The target was a bacterial thioesterase, an enzyme that cleaves thioester bonds, shown here as a sequence that may be one domain of the protein: MPRLRSDAPSCFLLSLSVRDYELDRFGVVNNAVYQNYLEHTRHAFLESRGVSLTDLHEQGFSPVVSRAEIEYRAPLKSGDAFDVTLTVEALTRIRFVFFQEIIRDVDRQIVTRARITGTVIDALGKPKLPEVFDQLRNSTLLSETS

The binder was a small designed protein of 73 residues, and this was its starting sequence: DVYRSFYKIKRVLRENGLDKEVEIFFEDGVLKVTVVTDSGIIRFELVLDGDKYSKLRAEDEELAEILRKALGL

The starting design was modeled with two neighboring elements against the target, its first helix and its first strand. The strand ran alongside a target strand, and the backbones of Val22, Ile24 and Phe26 hydrogen-bonded with the target's Ser15, Leu13 and Cys11. Between them, side chains reached outward: Phe25 sat among Ser10, Cys11, Phe12, Phe45 and Arg49 of the target, while Glu27 formed a salt bridge with Arg49. On the helix, Tyr3 and Phe6 covered the target's Thr85, Cys11 and Leu13. Farther along, Lys10 formed salt bridges with the target's Asp83 and Asp105, and Arg14 formed another with Asp105. All structures and all effects on binding described here were computed, and none has been tested in the laboratory.

This design was the first baseline. Each candidate below changed one or two residues of the current baseline and was compared with it.

The first candidate carried R14N. Arg14, on the binder's helix, formed a salt bridge with the target's Asp105, and asparagine is shorter and uncharged. Binding to the target was assessed for the R14N variant, and it was predicted to bind about as strongly as the baseline, which stayed in place. Asn14 made no lasting contact with the target. The lost salt bridge had probably contributed little, perhaps because Lys10 also paired with Asp105.

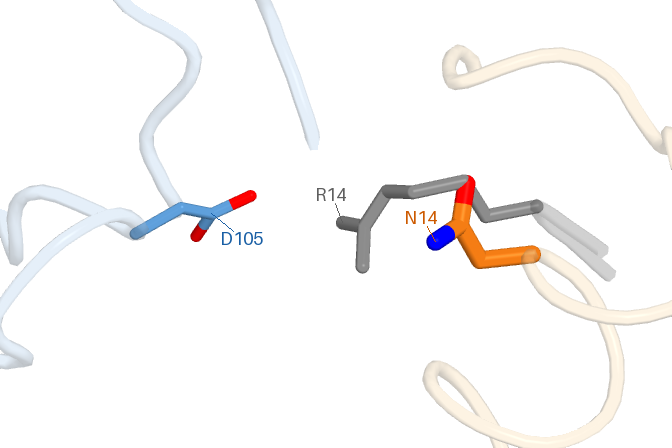
Close-up of R14N, with the old side chain in gray, the new one in orange and the target's Asp105 in blue. In every panel, a dashed line is a polar contact in that particular model; some don't hold up in repeat predictions, and the text doesn't count them.

The next candidate carried Y7Q. Tyr7, one helical turn before Arg11, lay against the target's Arg108. Glutamine is polar like the tyrosine hydroxyl but has no ring. With Y7Q, binding was predicted to hold steady, and the baseline was kept. Gln7 still lay against Arg108 and hydrogen-bonded with both Arg108 and Asp83 of the target. These new polar contacts may have made up for the lost ring.

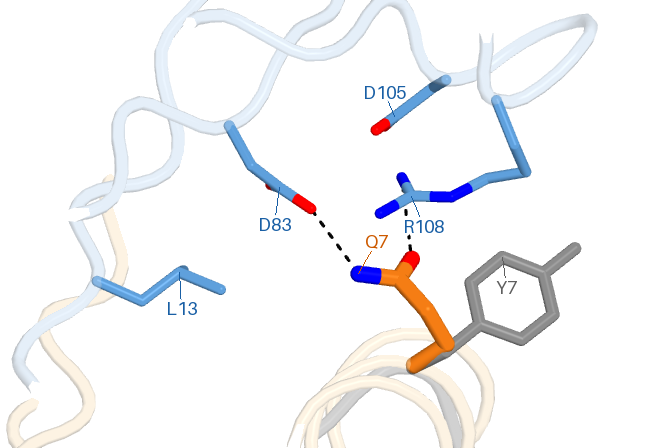
Close-up of Y7Q beside the target's Leu13, Asp83, Asp105 and Arg108.

Position 14 was then changed again, with R14H. Arginine's salt bridge with the target's Asp105 was again at stake, this time against a smaller ring that is only sometimes charged. If the binder was given R14H, it would likely bind the target no differently, so the baseline did not change. His14 showed no lasting contact with the target, which again suggested that this part of the helix was not relying on its charge pair.

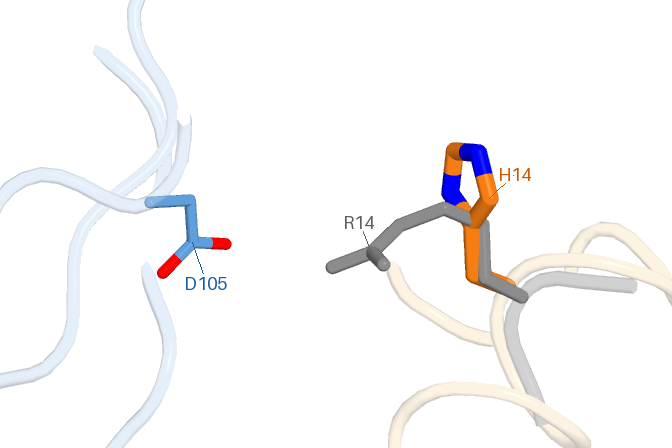
Close-up of R14H beside the target's Asp105.

R14Y put a large aromatic side chain at the same place, giving up the salt bridge with Asp105 for a ring that might have found a surface to cover. If R14Y was applied to the binder, binding was expected to stay flat, and the baseline remained. Tyr14 found no steady partner on the target. Bulk and aromaticity probably had little to work with here.

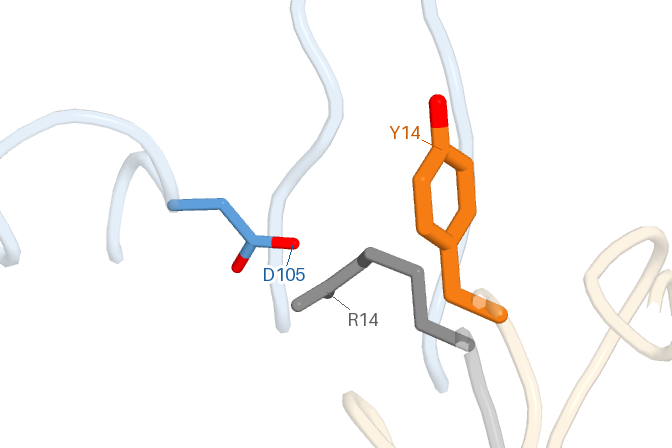
Close-up of R14Y beside the target's Asp105.

R14E was the harshest test of charge at this position, because it replaced a positive side chain that paired with the target's Asp105 with a negative one. Binding was assessed for the R14E variant, and it was predicted to bind about as strongly as the baseline, which was kept. Glu14 sat near Asp105 with a like charge. The repulsion was probably weak, as it would be if the side chain could turn away into water.

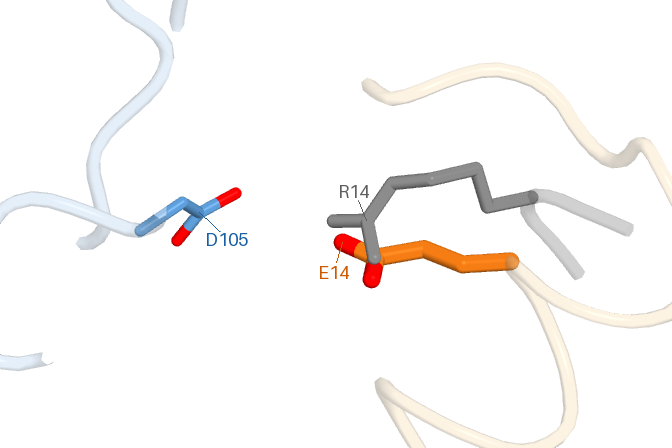
Close-up of R14E beside the target's Asp105.

Another candidate combined two mutations on the binder's strand, E23Y and F26I. Glu23 lay against the target's Phe12. Phe26 covered Ala8, and its backbone hydrogen-bonded with Cys11. With E23Y and F26I together, binding was predicted to weaken greatly, and the baseline stayed. The model did not settle on a trustworthy placement for this variant, so its contacts could not be read. Added bulk at 23 or lost aromatic surface at 26 may have been to blame, but the pair could not be separated.

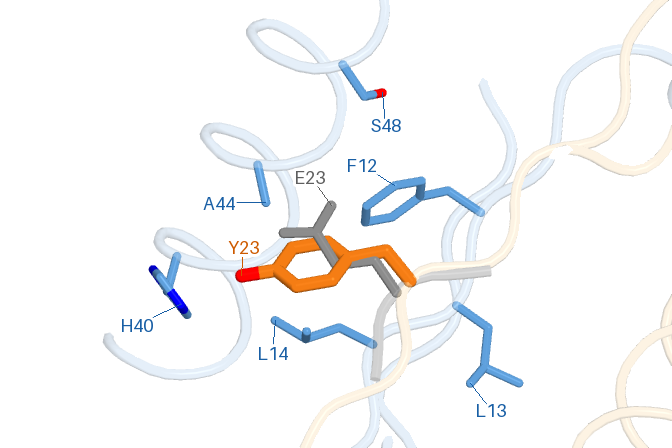
Close-up of E23Y beside the target's Phe12, Leu13, Leu14, His40, Ala44 and Ser48.

V22A and E27Y were also tried together on the strand. Val22 held the target's Ser15 through its backbone, and Glu27 formed the salt bridge with Arg49. If the binder was given both mutations, it would likely bind the target worse, so the baseline was unchanged. Here too the modeled placement was too uncertain to show what replaced the old contacts. Losing the negative charge opposite Arg49 was one possible cause, but V22A might have mattered as much.

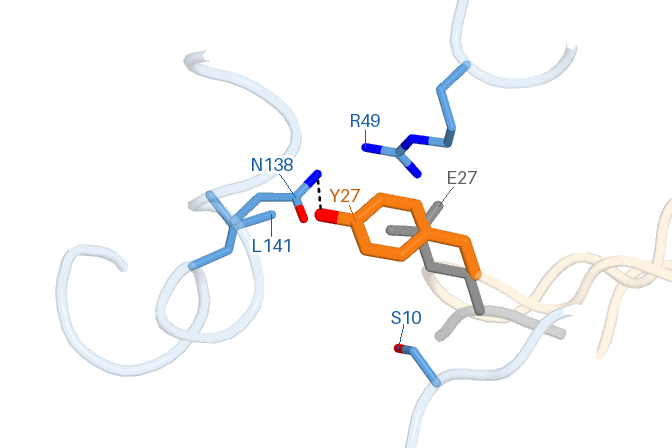
Close-up of E27Y beside the target's Ser10, Arg49, Asn138 and Leu141.

Attention returned to the helix with F6M. Phe6 lay against the target's Cys11 and Leu13, and methionine is also hydrophobic but slimmer and more flexible. If F6M was applied to the binder, binding was expected to go up by a large margin, and this variant became the new baseline. Met6 touched the same two residues, while Lys10 also came to rest against the target's Ser15. A flexible side chain may have fitted this greasy patch better, though the contacts alone did not explain so large a gain.

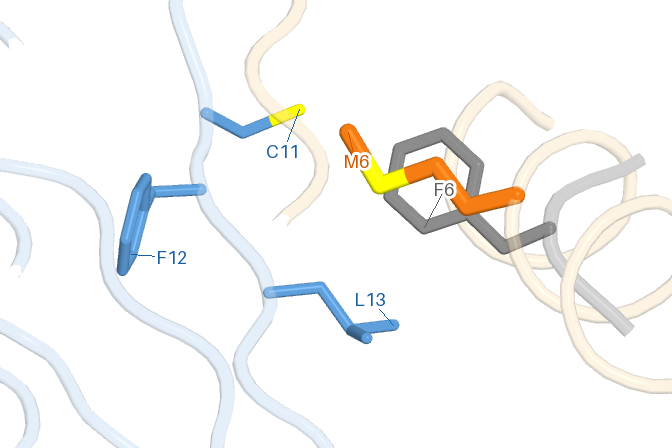
Close-up of F6M beside the target's Cys11, Phe12 and Leu13.

With Met6 in place, Y7M was tried. Tyr7 still lay against the target's Arg108, and methionine would remove both its ring and its hydroxyl. Binding was assessed for the Y7M variant, and it was predicted to bind less strongly than the baseline, which was kept. Met7 made only loose contact with Leu13, Asp83 and Arg108, and nearby Tyr3 shifted from Cys11 to Leu13. Weaker contact with Arg108 may have played a part, but the contacts did not settle the matter.

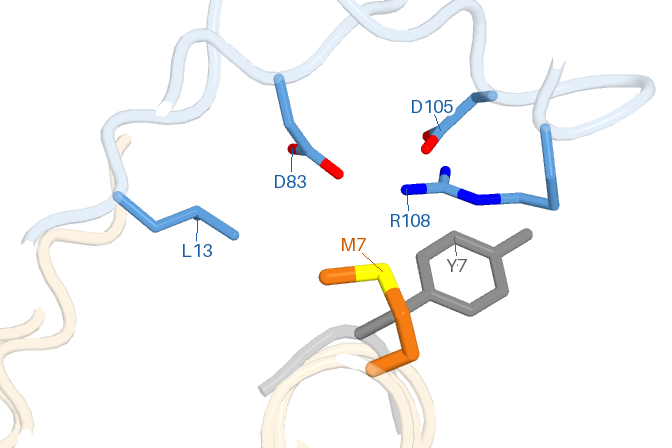
Close-up of Y7M beside the target's Leu13, Asp83, Asp105 and Arg108.

F25I changed the strand's most deeply engaged side chain. Phe25 touched the target's Ser10, Cys11, Phe12, Phe45 and Arg49, and isoleucine is smaller and lacks the ring. With F25I, binding was predicted to hold steady, and the baseline stayed. Ile25 kept Phe12, Phe45 and Arg49 but gave up Ser10 and Cys11. The hydrophobic contacts that remained were probably enough to offset the lost area.

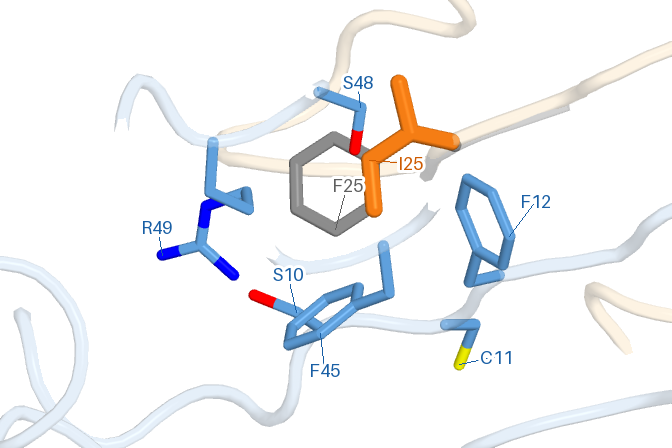
Close-up of F25I beside the target's Ser10, Cys11, Phe12, Phe45, Ser48 and Arg49.

The next pair was R14M and F26M. Arg14 still had its salt bridge with the target's Asp105, and Phe26 now covered both Ala8 and Cys11 while its backbone held Cys11. If the binder was given both mutations, it would likely bind the target worse, so the baseline was kept. Met14 touched nothing steadily. Met26 kept Cys11 and the backbone bond but lost Ala8. That smaller contact may have cost some binding, although the two mutations were not tested apart.

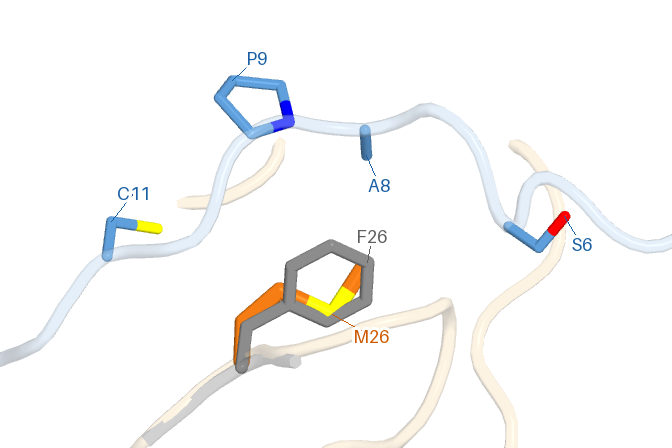
Close-up of F26M beside the target's Ser6, Ala8, Pro9 and Cys11.

F26D then changed position 26 alone, replacing the aromatic ring that covered the target's Ala8 and Cys11 with a short, negatively charged side chain. If F26D was applied to the binder, binding was expected to go down sharply, and the baseline held. The backbone hydrogen bond with Cys11 survived, but the side chain's contacts were gone. A charged group was probably a poor substitute for a hydrophobic one here, and the backbone bond did not make up for it.

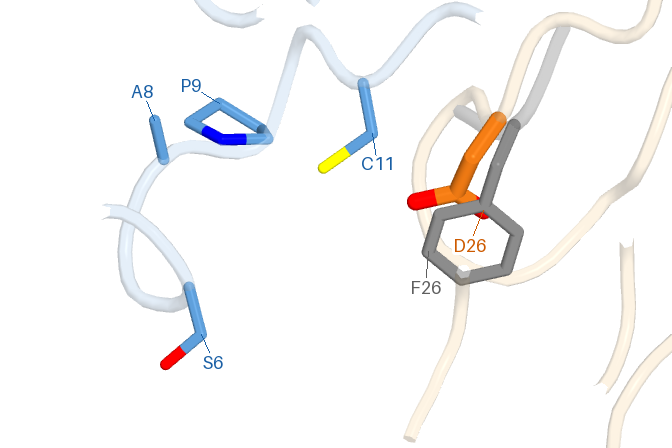
Close-up of F26D beside the target's Ser6, Ala8, Pro9 and Cys11.

Y7V and F25L were introduced together, one on the helix and one on the strand. Tyr7 lay against the target's Arg108, and Phe25 touched Ser10, Cys11, Phe12, Phe45 and Arg49. Binding was assessed for the double variant, and it was predicted to bind more strongly than the baseline, so it became the new one. Val7 made only loose contacts, while Leu25 held Phe12, Phe45, Ser48 and Arg49. Tyr3 moved from Cys11 to Leu13 and Ile103 and hydrogen-bonded with Asp83. Compact hydrophobic side chains may have let the helix settle differently, but neither mutation could be credited alone.

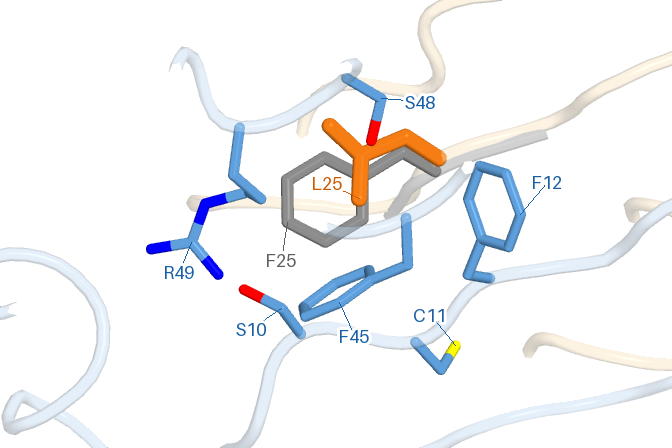
Close-up of F25L beside the target's Ser10, Cys11, Phe12, Phe45, Ser48 and Arg49.

From this baseline, K10F replaced the lysine that formed salt bridges with the target's Asp83 and Asp105, with Arg108 also close by. Phenylalanine is bulky and uncharged. With K10F, binding was predicted to weaken greatly, and the baseline was kept. No reliable placement emerged, so the new contacts were unknown. The likeliest reason was the loss of a positive charge facing two negative ones.

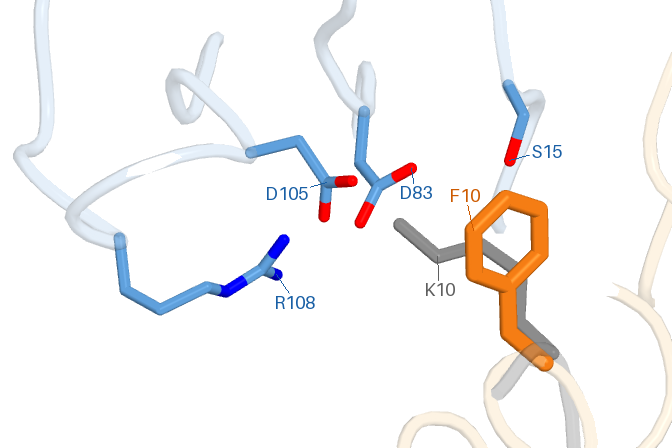
Close-up of K10F, with the variant laid onto the earlier design's pose, beside the target's Ser15, Asp83, Asp105 and Arg108.

E27V tested the end of the strand, where Glu27 lay against the target's Arg49 and formed a salt bridge with it. Valine is hydrophobic and cannot pair with that charge. If the binder was given E27V, it would likely bind the target no differently, and the baseline stayed. Val27 rested against Ser10 instead, and Tyr3 lost its hydrogen bond with Asp83. The new contact may have offset the lost charge pair, which at least did not seem essential.

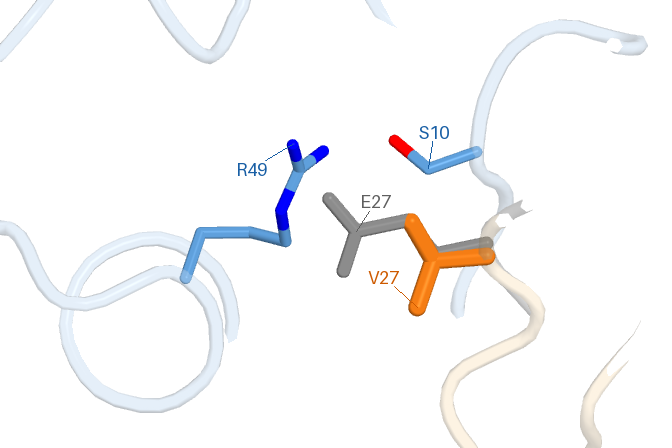
Close-up of E27V beside the target's Ser10 and Arg49.

E23A shortened a strand side chain that lay against the target's Phe12 and Leu14, leaving a single methyl group and no charge. If E23A was applied to the binder, binding was expected to go up, and the variant became the new baseline. Ala23 still touched Phe12. Nearby, Glu21 reached Leu16 and hydrogen-bonded with His40, and Lys10 again met Ser15, though Tyr3 lost its bond with Asp83. The smaller side chain may have let its neighbors settle closer, and a charge beside Phe12 was probably no asset.

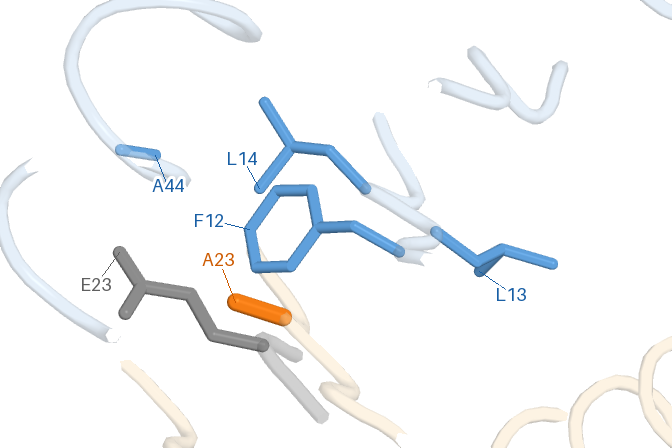
Close-up of E23A beside the target's Phe12, Leu13, Leu14 and Ala44.

That variant was the best design of the series, and it carried F6M, Y7V, E23A and F25L. It was predicted to bind far better than the starting design, with a confidently modeled interface. Its sequence was: DVYRSMVKIKRVLRENGLDKEVAILFEDGVLKVTVVTDSGIIRFELVLDGDKYSKLRAEDEELAEILRKALGL

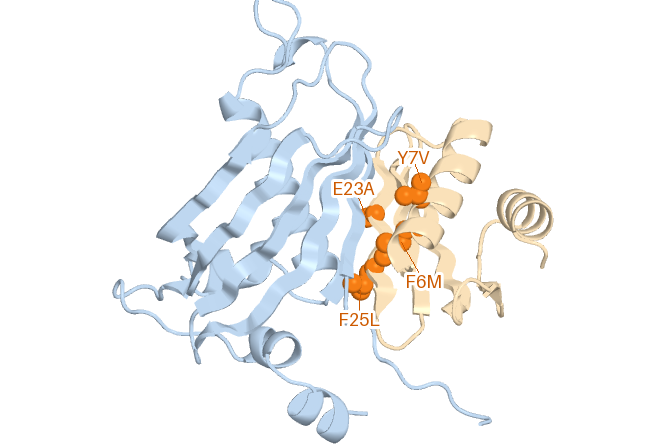
The whole final complex, with the target in pale blue, the binder in pale orange and the side chains that differ from the start as orange spheres.

Taken together, the predictions favored a binder that paired its strand with the target's Cys11 to Ser15 strand and laid a helix beside it. Along the strand, the backbones of residues 22, 24 and 26 carried the pairing. Position 26 favored a large hydrophobic side chain against Cys11: aspartate was strongly disfavored, and methionine and isoleucine appeared only in pairs that did worse. Position 25 needed a hydrophobic side chain over Phe12 and Phe45, but not an aromatic one. Position 23 favored something small beside Phe12, and tyrosine there came only in a pair that fared far worse.

On the helix, position 6 favored flexible, hydrophobic methionine against Cys11 and Leu13. Position 10 favored a positive charge facing Asp83 and Asp105, and a bulky neutral ring there was best avoided. Position 7 was harder to read: glutamine matched tyrosine, methionine did worse, and valine was part of an improvement shared with F25L.

Two salt bridges looked less important than they first appeared. Position 14 tolerated every single change tried, even a reversal of charge, so its bond with Asp105 was not a priority. Glu27 could give way to valine without a predicted loss, although tyrosine there, paired with V22A, did worse. For this target, the predictions favored well-fitted hydrophobic contacts around Cys11, Leu13, Phe12 and Phe45, anchored by one well-placed positive charge, over adding charge pairs at the edges.